# Fitting a minibinder to a Paenibacillus head-to-tail stopper

How does a small helical protein grip a surface where oily side chains lie among charged ones? That is the problem posed by this site on the head-to-tail stopper from Paenibacillus, whose strands and loops mix leucines and aromatic rings with arginines, lysines and an aspartate. Covering such a surface displaces water from all of them at once.

Every structure here is modelled, and every verdict on binding is computed rather than measured.

Target sequence: MPMGISLRQQVTVYPPDSDDPNNPTPDSDPFKLRCRFQEGTEVVSDQHGREVVSSAQIFLDKFANVSAASEYEYVDETGAARRYTTVTTARKRWLNGKTILTVVYVK

Starting binder, 76 residues: SPESNRRMAALVDRAVAYVAEQPPRLTRHSILIAMYQHHERLRAQASPENIPILQNMERRFDAIEARVDAFDAANQ

Predicted starting complex, target first:
Amino acid sequence: MPMGISLRQQVTVYPPDSDDPNNPTPDSDPFKLRCRFQEGTEVVSDQHGREVVSSAQIFLDKFANVSAASEYEYVDETGAARRYTTVTTARKRWLNGKTILTVVYVK
Amino acid sequence: SPESNRRMAALVDRAVAYVAEQPPRLTRHSILIAMYQHHERLRAQASPENIPILQNMERRFDAIEARVDAFDAANQ
Repeated sequence: MPMGISLRQQVTVYPPDSDDPNNPTPDSDPFKLRCRFQEGTEVVSDQHGREVVSSAQIFLDKFANVSAASEYEYVDETGAARRYTTVTTARKRWLNGKTILTVVYVK
Repeated sequence: SPESNRRMAALVDRAVAYVAEQPPRLTRHSILIAMYQHHERLRAQASPENIPILQNMERRFDAIEARVDAFDAANQ
């Protein structure tokens, strides 16, 4: 196991803007979530059944508050910030139906 | 068959031991990813008769998760 690997990573979530007329201040302010960020090309099916290539996966808590329109910013070990868009989101479950993890596939 | 169940139980024991031996200071996400990966791998090889053995693994993973959650909360 490499020394110096961060055991606690974070992403900044940029939710989509709110169109709610009863809330004139957007309630979509960016927020941070603890995560594991993993670069890696995967072919995934999007919400329309099309195969799309993702460049990274974000492993989040099981009920993380994320949506298909969310974007993410990850600052890597060099301090470089990169912005990502959602390809698809998957809730991973045990056999008994218990959700254990949320994975966001991004590009 | 009894041989199939013994083989799966041995695989489960190894997976649980691997996850349980991870340092408590590893991130919760890293430990859960390991649990997910082992579960997915063993589920893919399991026959229907092995399901109770996999459910036993899930309970053991849940116990580890509870320990990790307690450690993580104490160090937030």

The binder meets the target mainly through helices 2 and 3. Each trial mutates the parent sequence, meaning the best binder so far, and is judged against it.

## Trial 1: E58M

Binder E58, on helix 3, rests against target W94 and L95 and hydrogen-bonds to the L95 backbone. How should we rate E58M?

Prediction: Beneficial, most likely, and it is carried forward. Methionine gives up the hydrogen bond but keeps both nonpolar neighbours, which may suit an uncharged chain. Elsewhere, binder H29 gains a hydrogen bond to target D61, and binder H39 to the target L95 backbone.

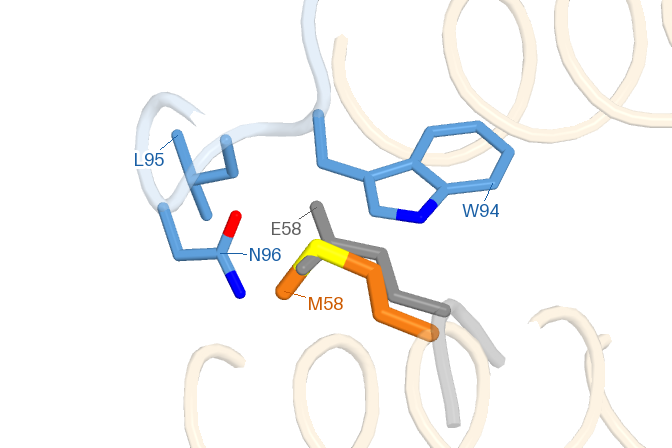
E58M beside target W94 and L95, with the old side chain gray, the new one orange and target residues blue. These views use one predicted model apiece and draw its polar contacts as dashes; a bond that most other predictions lack is treated as absent in the text.

## Trial 2: P23V and D62Q

Binder P23, on helix 1, has no steady target contact, while D62, on helix 3, hydrogen-bonds to target W94 and forms a salt bridge with target K98. Would P23V with D62Q be expected to mature affinity?

Prediction: No, predicted affinity erodes. Glutamine only grazes target W94, and the salt bridge is gone. Losing the charge is a plausible cause, though P23V may contribute.

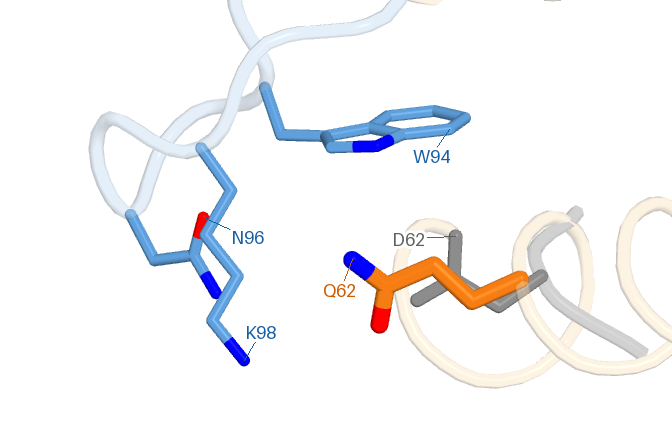
D62Q with target W94, N96 and K98.

## Trial 3: Y36V

Binder Y36, on helix 2, lies against target K92, I100 and L101. Is the Y36V variant predicted to bind worse?

Prediction: Yes, worse. Valine reaches these same residues, and binder E40 gains a salt bridge with target K92. However, binder H39 loses its packing and hydrogen bond with target L95, so the cost may arise away from the mutation.

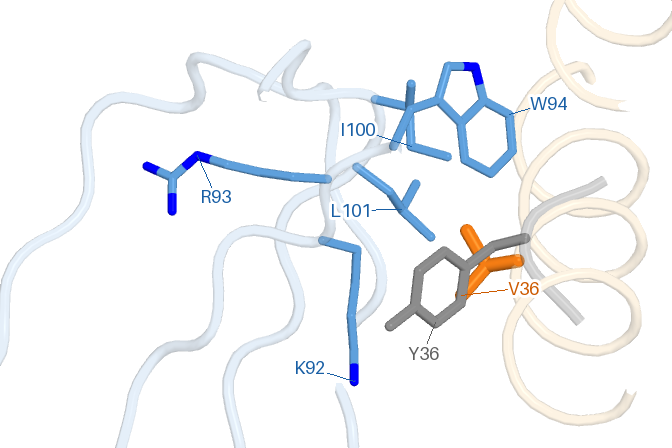
Y36V with target K92, I100 and L101.

## Trial 4: H29N

Binder H29, on helix 2, nestles against target R34, C35 and L60 and hydrogen-bonds to target D61. Would ordering H29N give us a better binder?

Prediction: No, a far worse one, with no reliable bound arrangement. Asparagine can form hydrogen bonds too, but probably fills too little of the space the ring occupies.

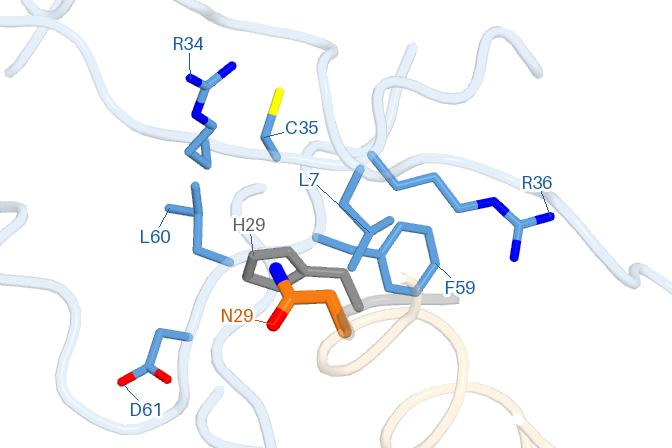
H29N with target R34, C35, L60 and D61.

## Trial 5: I33V and H39L

On helix 2, binder I33 touches target R36 and F59, while binder H39 touches target W94 and L95 and hydrogen-bonds to the latter's backbone. Which should bind more tightly, the variant with I33V and H39L or the parent sequence?

Prediction: The parent sequence, by a wide margin. The variant cannot be placed confidently on the target. Valine is shorter than isoleucine and leucine's side chain cannot hydrogen-bond, but their effects are not separated here.

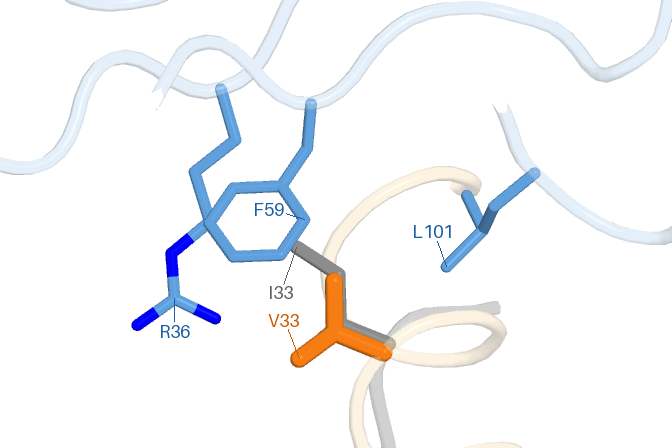
I33V with target R36, F59 and L101.

## Trial 6: H29V, I33E and H39V

These helix 2 positions span the site, from target C35 and D61 past F59 to W94. May I ask whether H29V, I33E and H39V together loosen the binder's predicted hold?

Prediction: Yes, greatly, and no convincing complex emerges. Both histidine rings disappear and a charge arrives where target F59 had a nonpolar partner. Any of these could be costly.

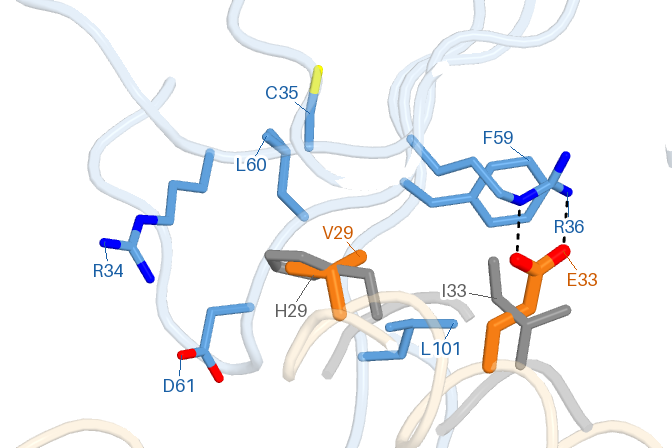
H29V and I33E with target C35, R36, F59 and D61.

## Trial 7: D62L

Binder D62 offers its carboxylate to target W94 and K98. How does D62L rate?

Prediction: Very harmful, most likely. The model finds no dependable binding geometry. Leucine can neither accept the tryptophan's hydrogen bond nor pair with the lysine. Together with the variant containing D62Q, this suggests that the position needs its acid.

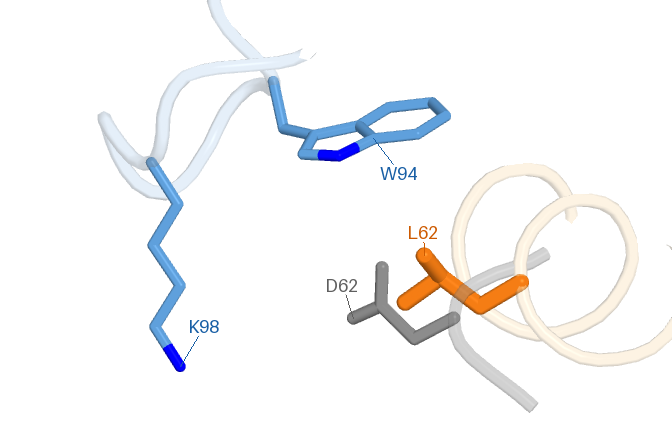
D62L with target W94 and K98.

## Trial 8: M58R

Binder M58 leans on target W94 and L95. Would M58R count as a mutation that matures predicted affinity?

Prediction: No, it erodes it severely, leaving the binder's placement uncertain. This position accommodates methionine or glutamate, so the trouble may be arginine's bulk or its positive charge near a target loop that already carries K98.

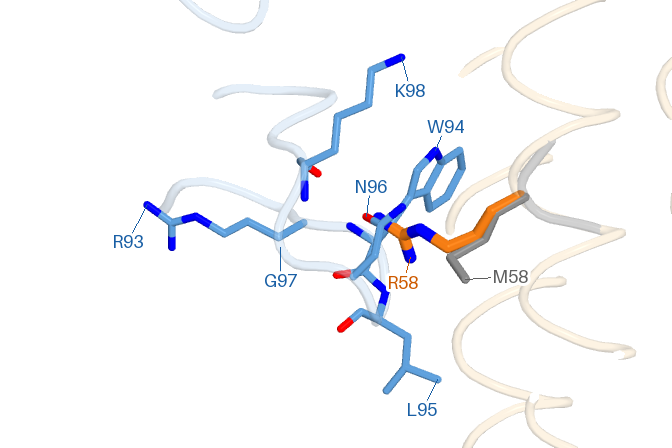
M58R, laid onto the earlier design's pose, with target W94, L95 and K98.

## Trial 9: I51M

Binder I51, on helix 3, touches target L95. Should we expect the I51M variant to bind worse?

Prediction: No, about equally, so the parent sequence keeps I51. Methionine makes the same contact, suggesting that either nonpolar shape will serve.

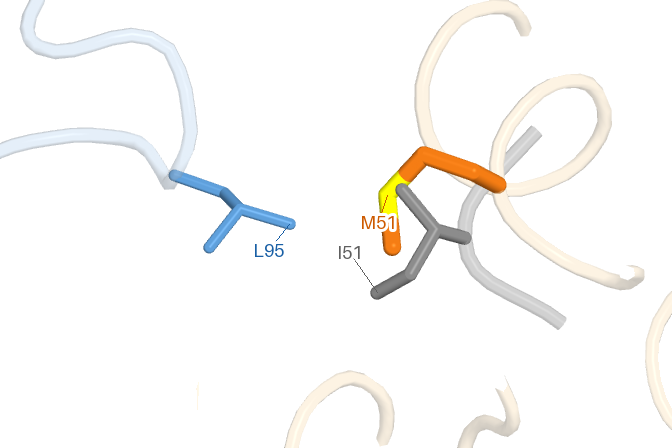
I51M with target L95.

## Trial 10: R43K and M58E

Binder R43, on helix 2, lies along target L95, while binder M58 meets both that leucine and target W94. Would ordering R43K with M58E get us a better binder?

Prediction: No, a worse one. Lysine scarcely reaches target L95. Glutamate regains its hydrogen bond to that residue's backbone, while binder H39 loses its own. Reversing the first trial could explain the decline, leaving the share of R43K unknown.

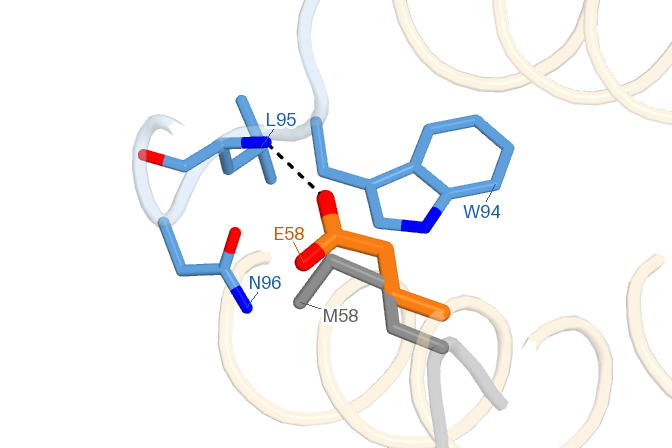
M58E with target W94, L95 and N96.

## Trial 11: H29I, S30D and M58E

Binder H29 hydrogen-bonds to target D61, and its helix 2 neighbour S30 to target S6 and R36. Binder M58 covers target W94 and L95. Compare the parent sequence with a variant carrying H29I, S30D and M58E: which is predicted to bind more tightly?

Prediction: The variant, which becomes the parent sequence. Binder I29 fits against target C35, R36, F59, L60 and D61. Binder D30 keeps the bond to target S6 and forms a salt bridge with target R36, while E58 again bonds to the target L95 backbone. Since methionine was preferred at 58 earlier, the gain plausibly comes from the new packing, the new charge pair, or both.

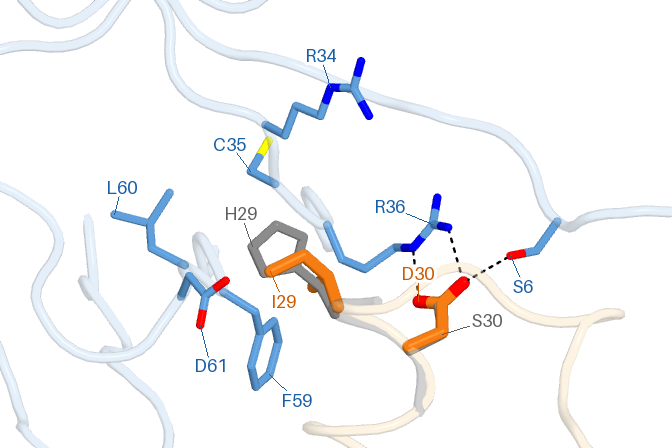
H29I and S30D with target S6, R36, F59 and D61.

## Trial 12: I29D, D30E and E58L

Binder I29 now sits by target F59 and L60, D30 pairs with target R36, and E58 contacts target W94 and L95. Do I29D, D30E and E58L reduce the modelled hold?

Prediction: Yes, sharply, and no trustworthy complex remains. Burying aspartate in place of isoleucine is a likely penalty, though the longer acid at 30 and the leucine at 58 may also matter.

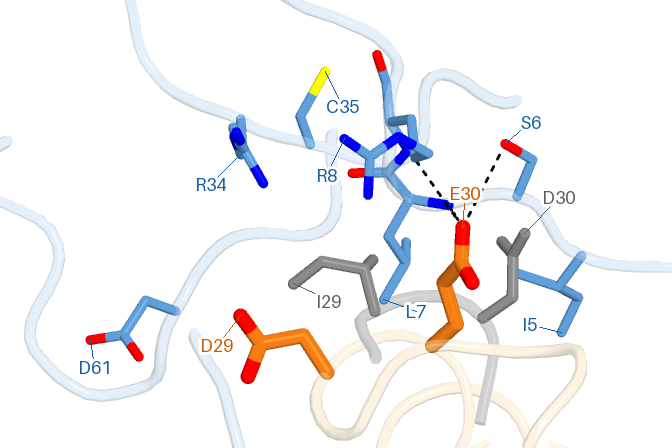
I29D and D30E with target S6, R34, C35 and D61.

## Trial 13: P24K and R25G

At the end of helix 1, binder P24 brushes target I5, and binder R25 shares a backbone-to-backbone hydrogen bond with target S6. How would you rate P24K with R25G?

Prediction: Neutral, most likely, and neither is kept. Lysine finds no lasting partner and glycine only skims target S6, so these peripheral contacts seem to contribute little.

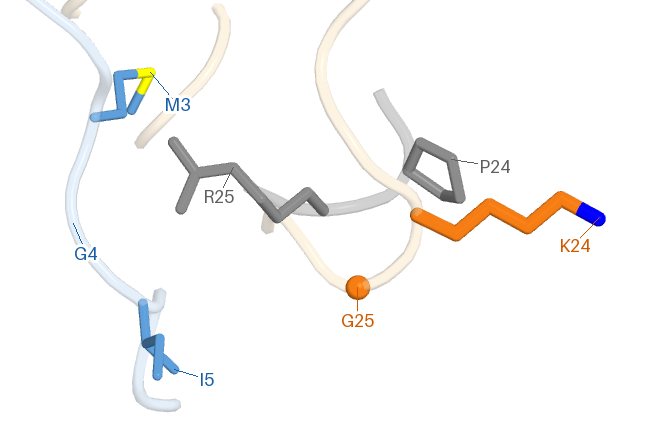
R25G and P24K with target M3, G4 and I5.

## Trial 14: P23A and F71R

Neither binder P23, on helix 1, nor F71, on helix 3, touches the target consistently. Would P23A with F71R mature the computed affinity?

Prediction: Yes, and both join the parent sequence. Neither new residue makes a steady contact, although binder L32 now meets target D61. The contacts do not readily explain the gain.

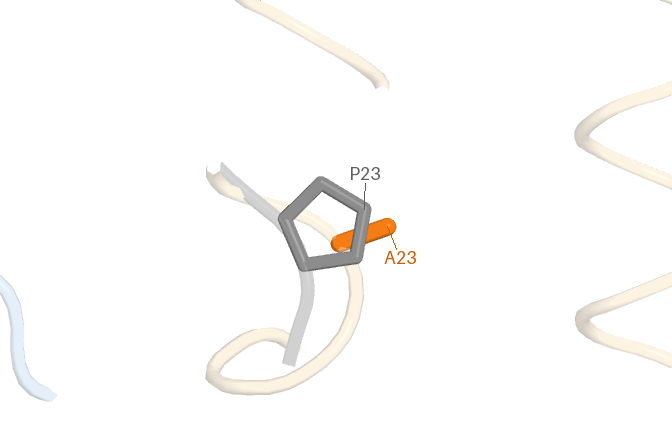
P23A, with no target residue close enough to be drawn.

## Trial 15: D30Q

Binder D30 hydrogen-bonds to target S6 and pairs with target R36. Is the D30Q variant expected to bind worse?

Prediction: Yes, far worse. Glutamine loses both interactions and merely grazes target L7, while binder I29 and L32 lose contact with target D61. This lone mutation suggests that aspartate's charge and short reach help seat the start of helix 2.

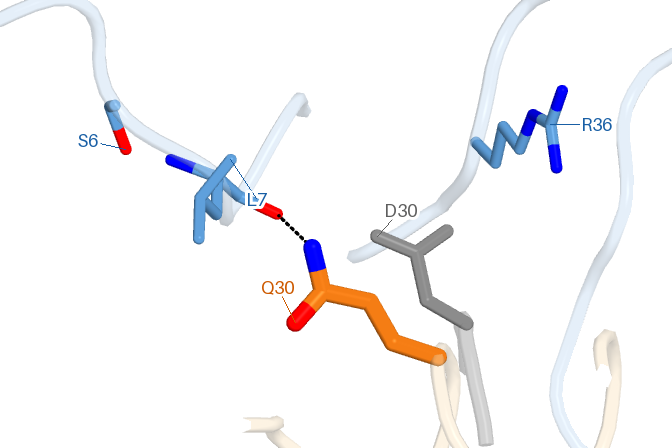
D30Q with target S6, L7 and R36.

## Trial 16: I33V and Y36L

Binder I33 contacts target R36, F59 and L101, and binder Y36 contacts target K92, I100 and L101. Would ordering I33V with Y36L improve on our present binder?

Prediction: No, it gives an equivalent one, and the parent sequence stays. Valine loses target L101, leucine keeps the tyrosine's partners, and binder E40 pairs with target K92. The mutations may each be mild, or they may offset one another.

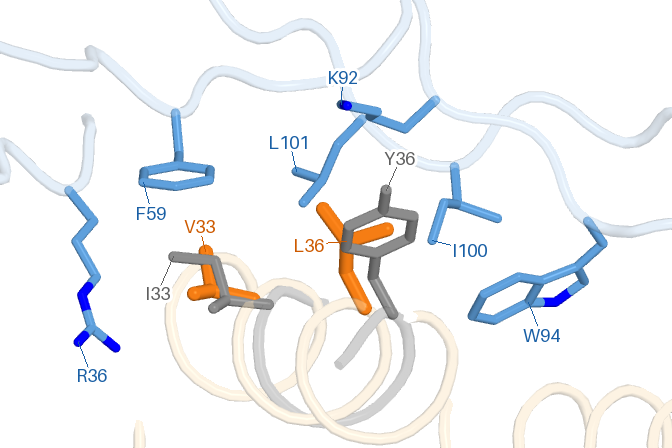
Y36L and I33V with target R36, F59, K92, I100 and L101.

## Trial 17: Y36V

Binder Y36 still rests on target K92, I100 and L101. Which should bind more tightly, the present parent sequence or its Y36V variant?

Prediction: The variant, and it is kept. Valine retains those neighbours, binder L32 reaches target I100, and binder E40 pairs with target K92. That salt bridge also appears in trial 3, where Y36V fares worse, so it cannot explain the reversal alone. One possibility is that the earlier cost lies in separating binder H39 from target L95, a contact already given up in trial 11.

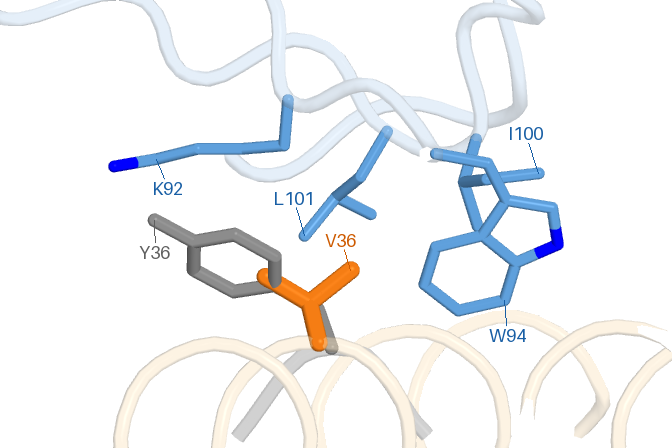
Y36V with target K92, W94, I100 and L101.

## What this target wants from a binder

The best design comes from trial 17 and differs from the start by P23A, H29I, S30D, Y36V and F71R. It is predicted to bind far better than the start, with a confidently modelled interface.

Its sequence: SPESNRRMAALVDRAVAYVAEQAPRLTRIDILIAMVQHHERLRAQASPENIPILQNMERRFDAIEARVDARDAANQ

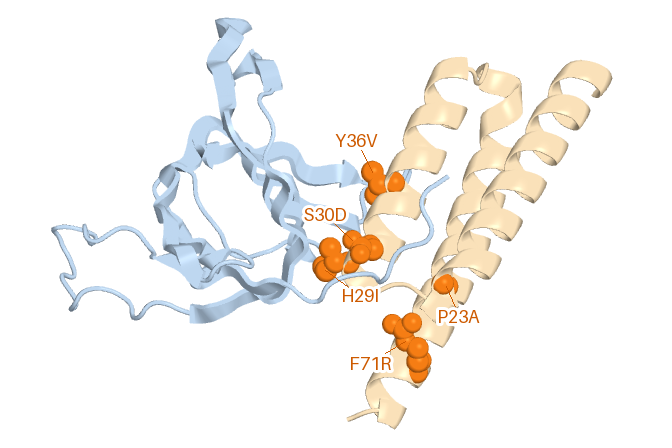
The whole final complex, with the target pale blue, the binder pale orange and side chains that differ from the start as orange spheres.

Along binder helix 2, the predictions favor nonpolar packing flanked by complementary charges. I29 and I33 cover the region around target F59, and V36 meets target I100 and L101, although valine's advantage depends on the surrounding sequence. Binder D30 pairs with target R36, the charge pair with the most direct support on this helix, while R28 meets target D61 and E40 meets target K92.

Around target W94 and L95, the favored design places binder H39, R43, I51, L54, E58 and F61, with D62 bonding to target W94 and K98. Position 51 accepts isoleucine or methionine. Methionine outperforms glutamate at 58 in the starting sequence, but is untested in the best design.

The predictions disfavor glutamine at 30, leucine at 62, asparagine at 29 and arginine at 58. Acids at 29 or 33 and replacements for H39 also look risky, though they appear only alongside other mutations.